# Engineering a nanobody against a Bacteroidales DUF1828 protein

The target is a DUF1828 domain-containing protein from Bacteroidales: MKNEIYHPINVIDCECSVNSIDYDATNLVIVLDRFDNNQTVAIRFKNVYAYRVTLEHFRICEVMEGLTSQPLYEVENSAYLSEMLMTGMRELYSSSLNVRHYAISTTEHIIDVLTAESYIIE

The starting binder is a nanobody: EVQLVESGGGLVQAGGSLRLSCAASGFSVSIYAVGWYRQAPGKQRVVVASIDVFGKTKYSNSVKGRFTISRDNAKNTVYLQMNSLKPEDTAVYYCAKLRGSRAYLSVKAADYWGQGTQVTVSS

Predicted complex (target, then binder):
Amino acid sequence: MKNEIYHPINVIDCECSVNSIDYDATNLVIVLDRFDNNQTVAIRFKNVYAYRVTLEHFRICEVMEGLTSQPLYEVENSAYLSEMLMTGMRELYSSSLNVRHYAISTTEHIIDVLTAESYIIE
Amino acid sequence: EVQLVESGGGLVQAGGSLRLSCAASGFSVSIYAVGWYRQAPGKQRVVVASIDVFGKTKYSNSVKGRFTISRDNAKNTVYLQMNSLKPEDTAVYYCAKLRGSRAYLSVKAADYWGQGTQVTVSS
């Protein structure tokens, strides 16, 4: 199994904590408290196939590898995506080349999102 | 109940040294990072130093080379050794539990605070 590679997405250039996570079956909205000012930033994902919220202590290897200077990443060789595809419909295999794994690293949690659509910063 | 109790503050002449202690209970300093902060009269609370669960440290520029943060896991205690003290270091010093395992130089990283200990540096 190939190692996951976390590629930084340089659209939020500060450390953050989670303010809120809101899911309504169409939108997943993650609101972050920025450490560099008194403002928040929101990351919206539409049509999410799966997401998970994990306390960082259960993801300590990623913390040791330095998911720390900014929150948003795209994950290459995603184990999470591979696991989902193993149990998915065969039609998803042929179209799943466009499914992306985004990771959001915060002070308390790592949030993983699987979606075919790009994130939206608000 | 999470509690942090600072001790070791006092009056010292410029150029002197003090060692602050932060006794933690209700959480483990081997699981959560801890930071030292200070608040001068009329000013906002600012970070001084942080230590993560691996023993890695971060320091604000104003204290680098003069202050050392350290940890004793067996005593569940974090220390701040302050050397070459200046009148500008006069403040109430607070220790705080951080929200995760990593050291940050930000007040936003802290979720529980101690009561503080006064440090006064005379010229």
């Amino acid at each position: 199994m190939k190692n996951e590679i976390y590629h930084p997405i340089n659209v939020i250039d500060c450390e953050c904590s989670v303010n809120s996570i809101d899911y309504d079956a169409t939108n997943l909205v993650i609101v972050l408290d920025r450490f560099d000012n008194n403002q928040t930033v929101a990351i919206r994902f539409k049509n999410v196939y799966a997401y998970r919220v994990t306390l960082e202590h259960f993801r300590i290897c990623e913390v040791m590898e330095g998911l720390t200077s900014q929150p948003l990443y795209e994950v290459e060789n995603s184990a999470y995506l591979s696991e989902m595809l193993m149990t998915g419909m065969r039609e998803l295999y042929s179209s799943s080349l466009n499914v992306r794994h985004y990771a959001i690293s915060t002070t308390e949690h790592i949030i993983d999102v699987l979606t075919a659509e790009s994130y939206i910063i608000e | 109940e999470v509690q942090l109790v600072e001790s070791g503050g006092g009056l010292v002449q410029a150029g002197g040294s003090l060692r602050l202690s932060c006794a933690a209970s209700g959480f483990s300093v081997s699981i959560y990072a801890v930071g030292w902060y200070r608040q001068a009269p009329g000013k906002q609370r600012v970070v001084v130093a942080s230590i993560d669960v691996f023993g890695k440290t971060k320091y604000s520029n104003s204290v680098k080379g003069r202050f050392t943060i350290s940890r004793d896991n067996a005593k569940n205690t974090v220390y701040l050794q302050m050397n070459s003290l200046k009148p500008e270091d006069t403040a109430v010093y607070y220790c705080a539990k951080l929200r995760g395992s990593r050291a940050y130089l930000s007040v936003k990283a802290a979720d529980y605070w101690g009561q503080g200990t006064q440090v006064t540096v005379s010229s």

Numbering is sequential along each chain rather than by an antibody scheme. Nothing here is measured; all structures and effects on binding are computed predictions.

The target site mixes acidic residues (Glu15, Glu56, Glu108) with nonpolar ones (Phe35, Ile60, Met64). At the outset, the nanobody's CDR1 loop meets target His57, CDR2 lies against Ile60 and Met64, and CDR3 supplies the remaining contacts.

Mutant 1. R102N replaces a CDR3 arginine that rests against target Val63 and hydrogen-bonds to the backbone of Leu67. This form is predicted to grip the target less tightly than the starting design. It cannot be placed reliably, so its contacts are unknown, but asparagine may be too short to reach arginine's partners.

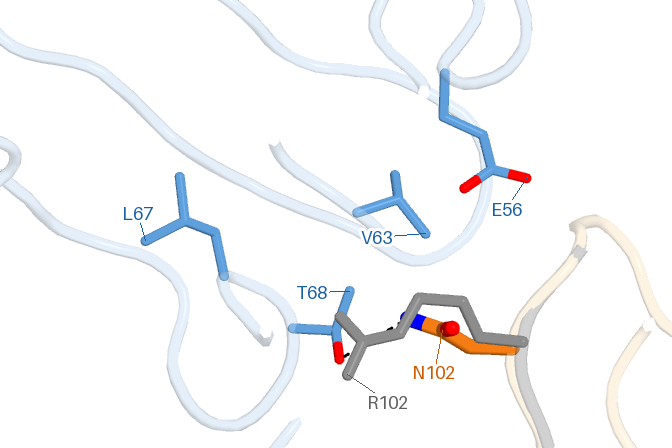
R102N, with the old side chain in gray, the new one in orange, and target Glu56, Val63, Leu67 and Thr68 in blue. Throughout, dashed lines are the polar contacts of just the one model drawn; only those that persist from model to model count as bonds in the text.

Mutant 2. R99K/R102G/S106Y changes Arg102 along with two other CDR3 residues: Arg99, which forms a salt bridge with target Glu108, and Ser106, which touches target Phe35. Under these mutations, predicted binding is worse. No dependable structure emerges. Losing the Arg102 side chain is one plausible cause, though the effects cannot be separated.

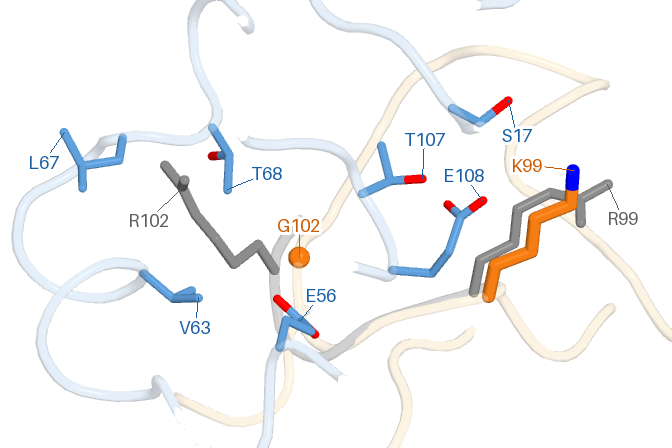
R102G and R99K near target Glu56, Val63, Leu67 and Glu108.

Mutant 3. F54I/R99S/R102D replaces both arginines and CDR2 Phe54, which lies against target Ile60 and Met64. As modeled, it appears to impair binding severely. Its position on the target is uncertain, but removing two positive charges and adding a negative one probably suits this acidic site poorly.

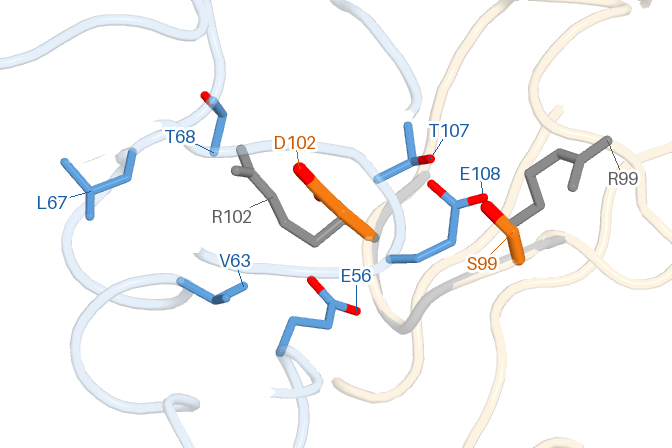
R102D and R99S, overlaid on the earlier design's pose, near target Glu56, Val63, Leu67 and Glu108.

Mutant 4. Y104D alters a CDR3 tyrosine that contacts target Glu15, Phe35 and Thr107. The binder's predicted grip is thereby loosened. The bound arrangement is again unresolved; aspartate lacks the ring's packing surface and may be repelled by Glu15.

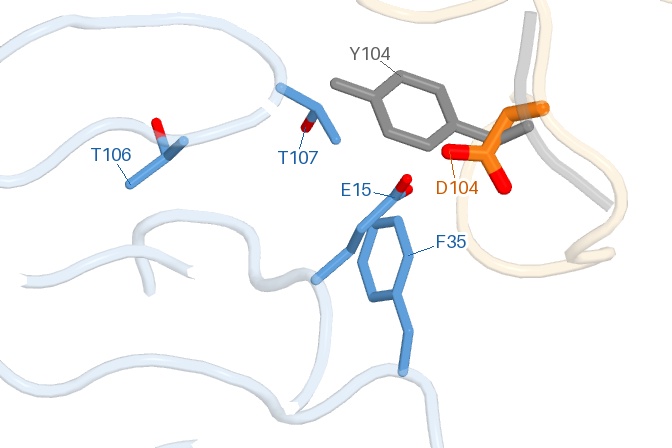
Y104D beside target Glu15, Phe35, Thr106 and Thr107.

Mutant 5. D52S/F54Y/L105F changes Phe54, the contact with target Ile60 and Met64, and two residues with no consistent target contact, Asp52 in CDR2 and Leu105 in CDR3. Predicted affinity improves greatly. This becomes the best design so far, and all three mutations are carried forward. Ser52 hydrogen-bonds to target Glu65, Tyr54 lies against Ile60 and Glu65, and the Phe105 backbone bonds to target Glu15. Nearby, binder Lys56 now touches Glu65 and binder Lys58 bonds to target Thr68, while some CDR3 contacts disappear, including that of Tyr104 with target Phe35. Removing Asp52 may relieve repulsion from Glu65, but no single mutation can be credited.

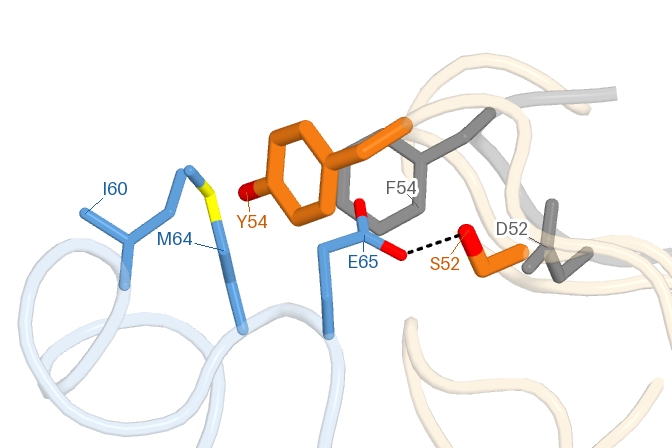
F54Y and D52S with target Ile60, Met64 and Glu65.

Mutant 6. Y32H/G100N/A109I replaces CDR1 Tyr32, which leans on target His57; CDR3 Gly100, which only grazes target Glu56, His57 and Thr107; and CDR3 Ala109, which touches target Phe35. Computed affinity falls far below that of the best design so far. There is no trustworthy structure to inspect, but the larger side chains at 100 and 109 may crowd the interface.

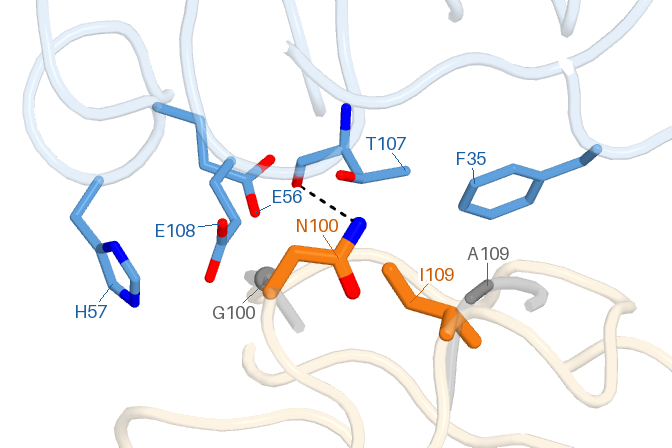
G100N and A109I among target Phe35, Glu56, His57 and Thr107.

Mutant 7. I31H/Y104Q/K108L spans CDR1 and CDR3. The Ile31 backbone bonds to target His57, and Lys108 touches target Phe35 while bonding to Asn37 and Asn38. Tyr104 now sits against target Glu15, Thr68, Thr106 and Thr107, hydrogen-bonding to the backbones of the last two. This form is expected to hold the target much less tightly. His31 keeps the backbone bond, but Leu108 retains only the Phe35 contact and Gln104 only packing against Glu15 and Thr107. Binder Ser106 also loses its bonds to Glu15. The missing hydrogen bonds probably contribute together.

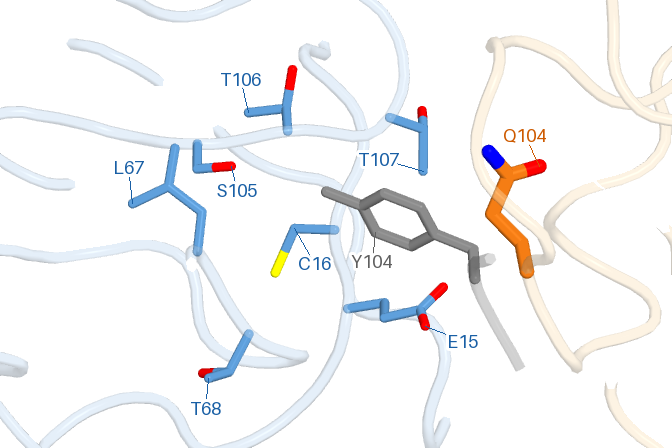
Y104Q with target Glu15, Thr68, Thr106 and Thr107.

Mutant 8. S101A removes the hydroxyl of a CDR3 serine that touches target His57 and bonds to Glu56 through both backbone and side chain. Under this mutation, modeled binding is worse. Ala101 keeps the backbone bond and the His57 contact. Binder Tyr104 gains a bond to Glu56 but loses its packing against target Thr106 and its bond to Thr107. The serine hydroxyl thus seems both to satisfy Glu56 and to organize the loop.

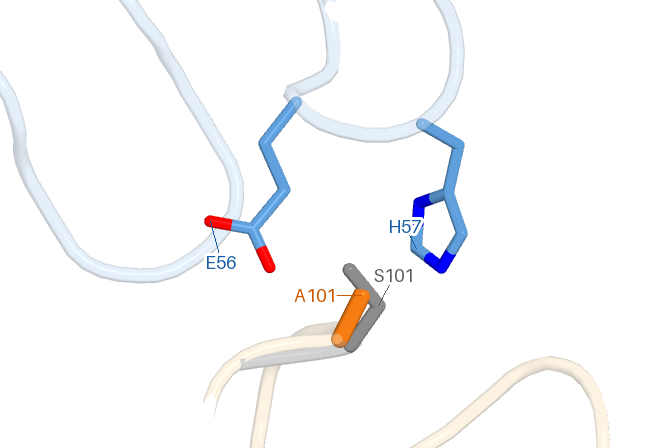
S101A next to target Glu56 and His57.

Mutant 9. Y32L/S101T/R102I changes Tyr32 and Ser101, both against target His57, together with Arg102. That arginine now forms a salt bridge with target Glu56, touches Met64 and Thr68, and bonds to Ser105 and the backbones of Gly66 and Thr106. In the model, the combination appears to impair binding greatly. Leu32 and Thr101 preserve their predecessors' contacts, whereas Ile102 merely rests against Glu56 and Thr68. Loss of the arginine's polar network is the likeliest cause, although it is not isolated.

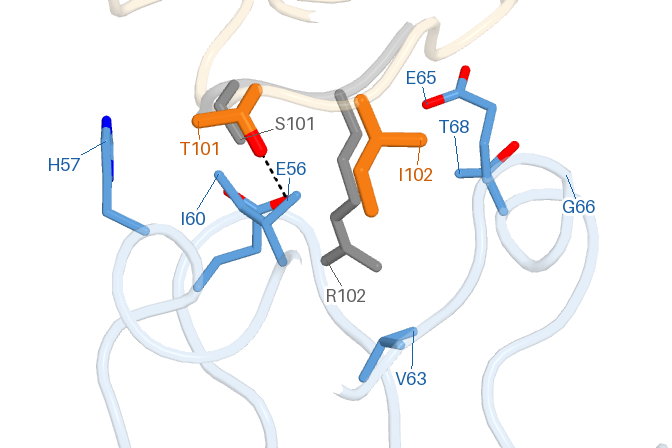
R102I and S101T with target Glu56, His57, Ile60, Gly66 and Thr68.

Mutant 10. Y54K replaces the CDR2 tyrosine lying against target Ile60 and Glu65. The predicted grip is thereby tightened, and Lys54 is carried forward in the best design so far. Lysine touches the same residues, so contacts alone do not explain the gain. Its hydrocarbon stem may supply the packing while its charge complements Glu65, although no salt bridge is seen.

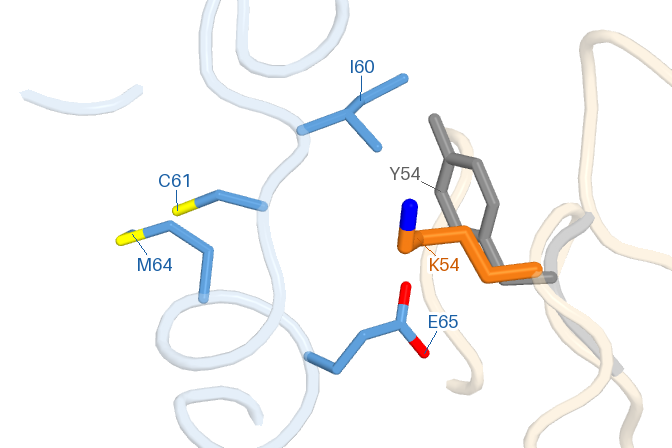
Y54K beside target Ile60, Cys61, Met64 and Glu65.

Mutant 11. S52V/G100K/A109V alters Ser52, the hydrogen-bond partner of target Glu65; Gly100, which skims target Glu56, His57 and Thr107; and Ala109, against target Phe35. Predicted affinity weakens sharply, and no clear binding geometry emerges. Valine cannot reproduce the serine's side-chain bond, and, as in mutant 6, bulk at 100 and 109 may be hard to accommodate.

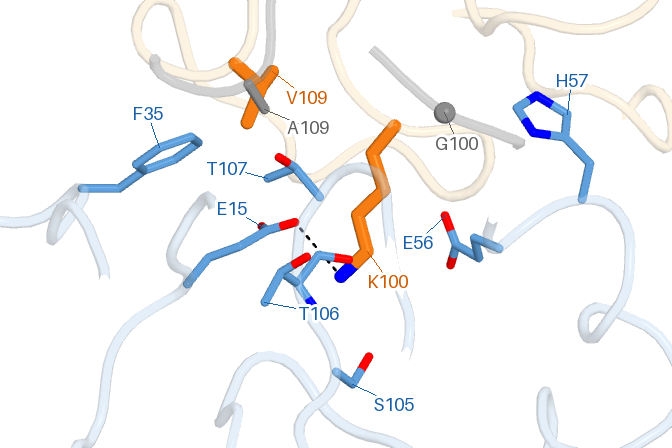
G100K and A109V near target Phe35, Glu56, His57 and Thr107.

Mutant 12. Y104S removes the ring that spans target Glu15, Thr68, Thr106 and Thr107. Computed affinity declines steeply relative to the best design so far. Ser104 bonds to Glu15, but the packing and the bonds to the threonine backbones vanish. A hydroxyl apparently is not enough without the ring that fills the space and positions it.

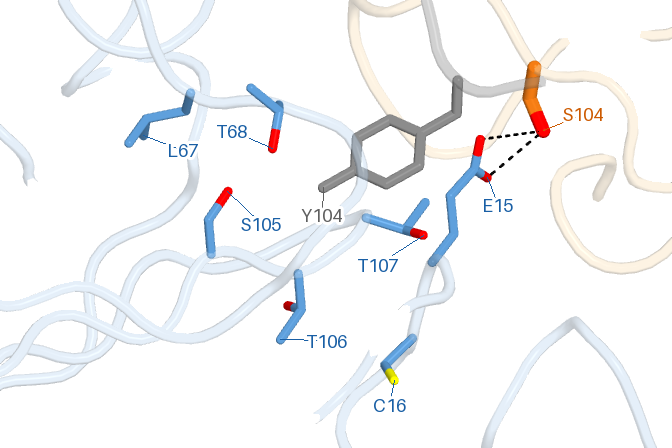
Y104S among target Glu15, Thr68, Thr106 and Thr107.

Mutant 13. K56N/R99K/R102F replaces CDR2 Lys56, against target Glu65, and the arginines that form salt bridges with target Glu108 and Glu56. This form is predicted to grip far less tightly. Asn56 adds a hydrogen bond to Glu65, Lys99 touches target Thr107, and Phe102 lies against target Glu56, Ile60, Glu65 and Thr68, with a backbone bond to Glu56. Both salt bridges are gone, and the new contacts probably cannot make up for them.

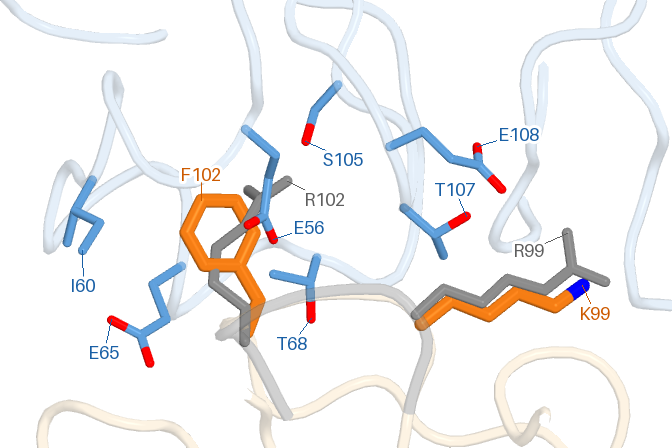
R102F and R99K with target Glu56, Ile60, Glu65, Thr68, Thr107 and Glu108.

Mutant 14. Y104W puts a larger aromatic in place of the tyrosine bonded to the backbones of target Thr106 and Thr107. Under this mutation, predicted binding is far worse. Trp104 still touches target Glu15 and both threonines but makes neither bond, and binder Lys56 and Lys58 lose their contacts with target Glu65 and Thr68. The position seems to need tyrosine's particular size and hydroxyl.

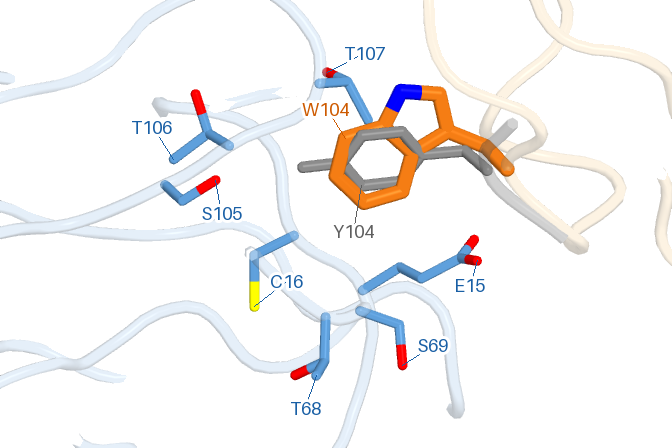
Y104W beside target Glu15, Thr68, Thr106 and Thr107.

Mutant 15. K56F/G100R/Y104W combines that tyrosine replacement with changes at Lys56, against target Glu65, and Gly100, which lightly brushes target Glu56, His57 and Thr107. As modeled, it appears to impair binding severely. Phe56 touches target Glu65 and Gly66, and Arg100 forms a salt bridge with target Glu108. However, Trp104 again lacks tyrosine's hydrogen bonds, and binder Ser101 loses its side-chain bond to Glu56. Y104W alone causes a large predicted loss, so the other mutations cannot be judged separately.

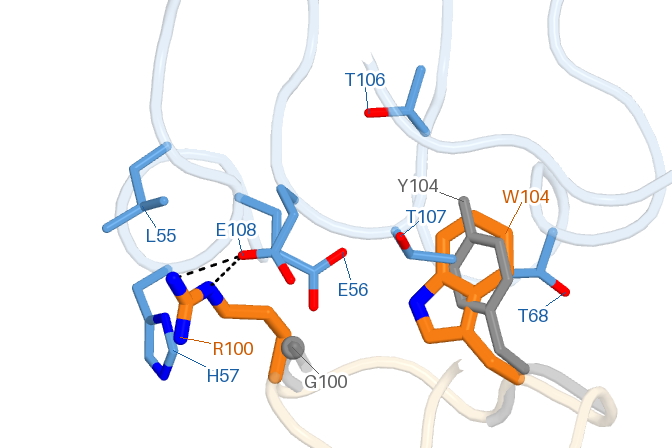
Y104W and G100R with target Glu56, His57, Thr106, Thr107 and Glu108.

The best design overall is mutant 10, which carries D52S/F54K/L105F relative to the start and is predicted to bind far better: EVQLVESGGGLVQAGGSLRLSCAASGFSVSIYAVGWYRQAPGKQRVVVASISVKGKTKYSNSVKGRFTISRDNAKNTVYLQMNSLKPEDTAVYYCAKLRGSRAYFSVKAADYWGQGTQVTVSS

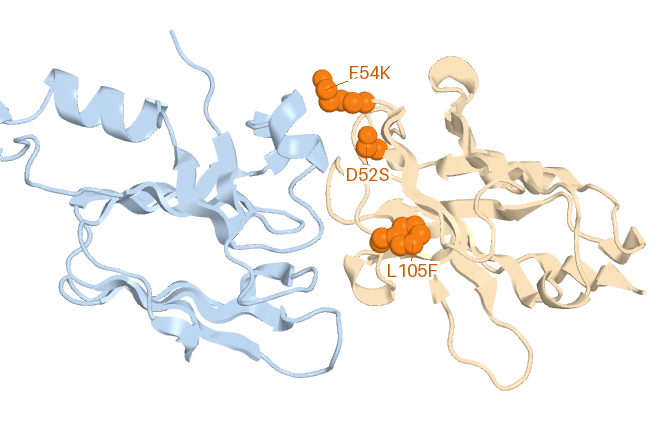
The final complex, with the target in pale blue, the binder in pale orange, and side chains that differ from the start as orange spheres.

The predictions favor a binder whose CDR3 places polar groups precisely. Single mutations support tyrosine at 104, reaching the backbones of target Thr106 and Thr107; serine at 101, bonding to target Glu56; and arginine at 102, which pairs with Glu56 and bonds to the surrounding target backbone. Evidence for keeping binder Arg99, Lys108, the small residues at 100 and 109, and the CDR1 contacts with target His57 comes only from combined mutations.

In CDR2, the predictions favor a small hydrogen-bonding residue at 52 and lysine at 54, both facing target Glu65, although Ser52, like CDR3 Phe105, is supported only as part of a group. They disfavor adding acidic residues to CDR3, trading its hydrogen bonds and salt bridges for nonpolar bulk, and replacing Tyr104, even with tryptophan.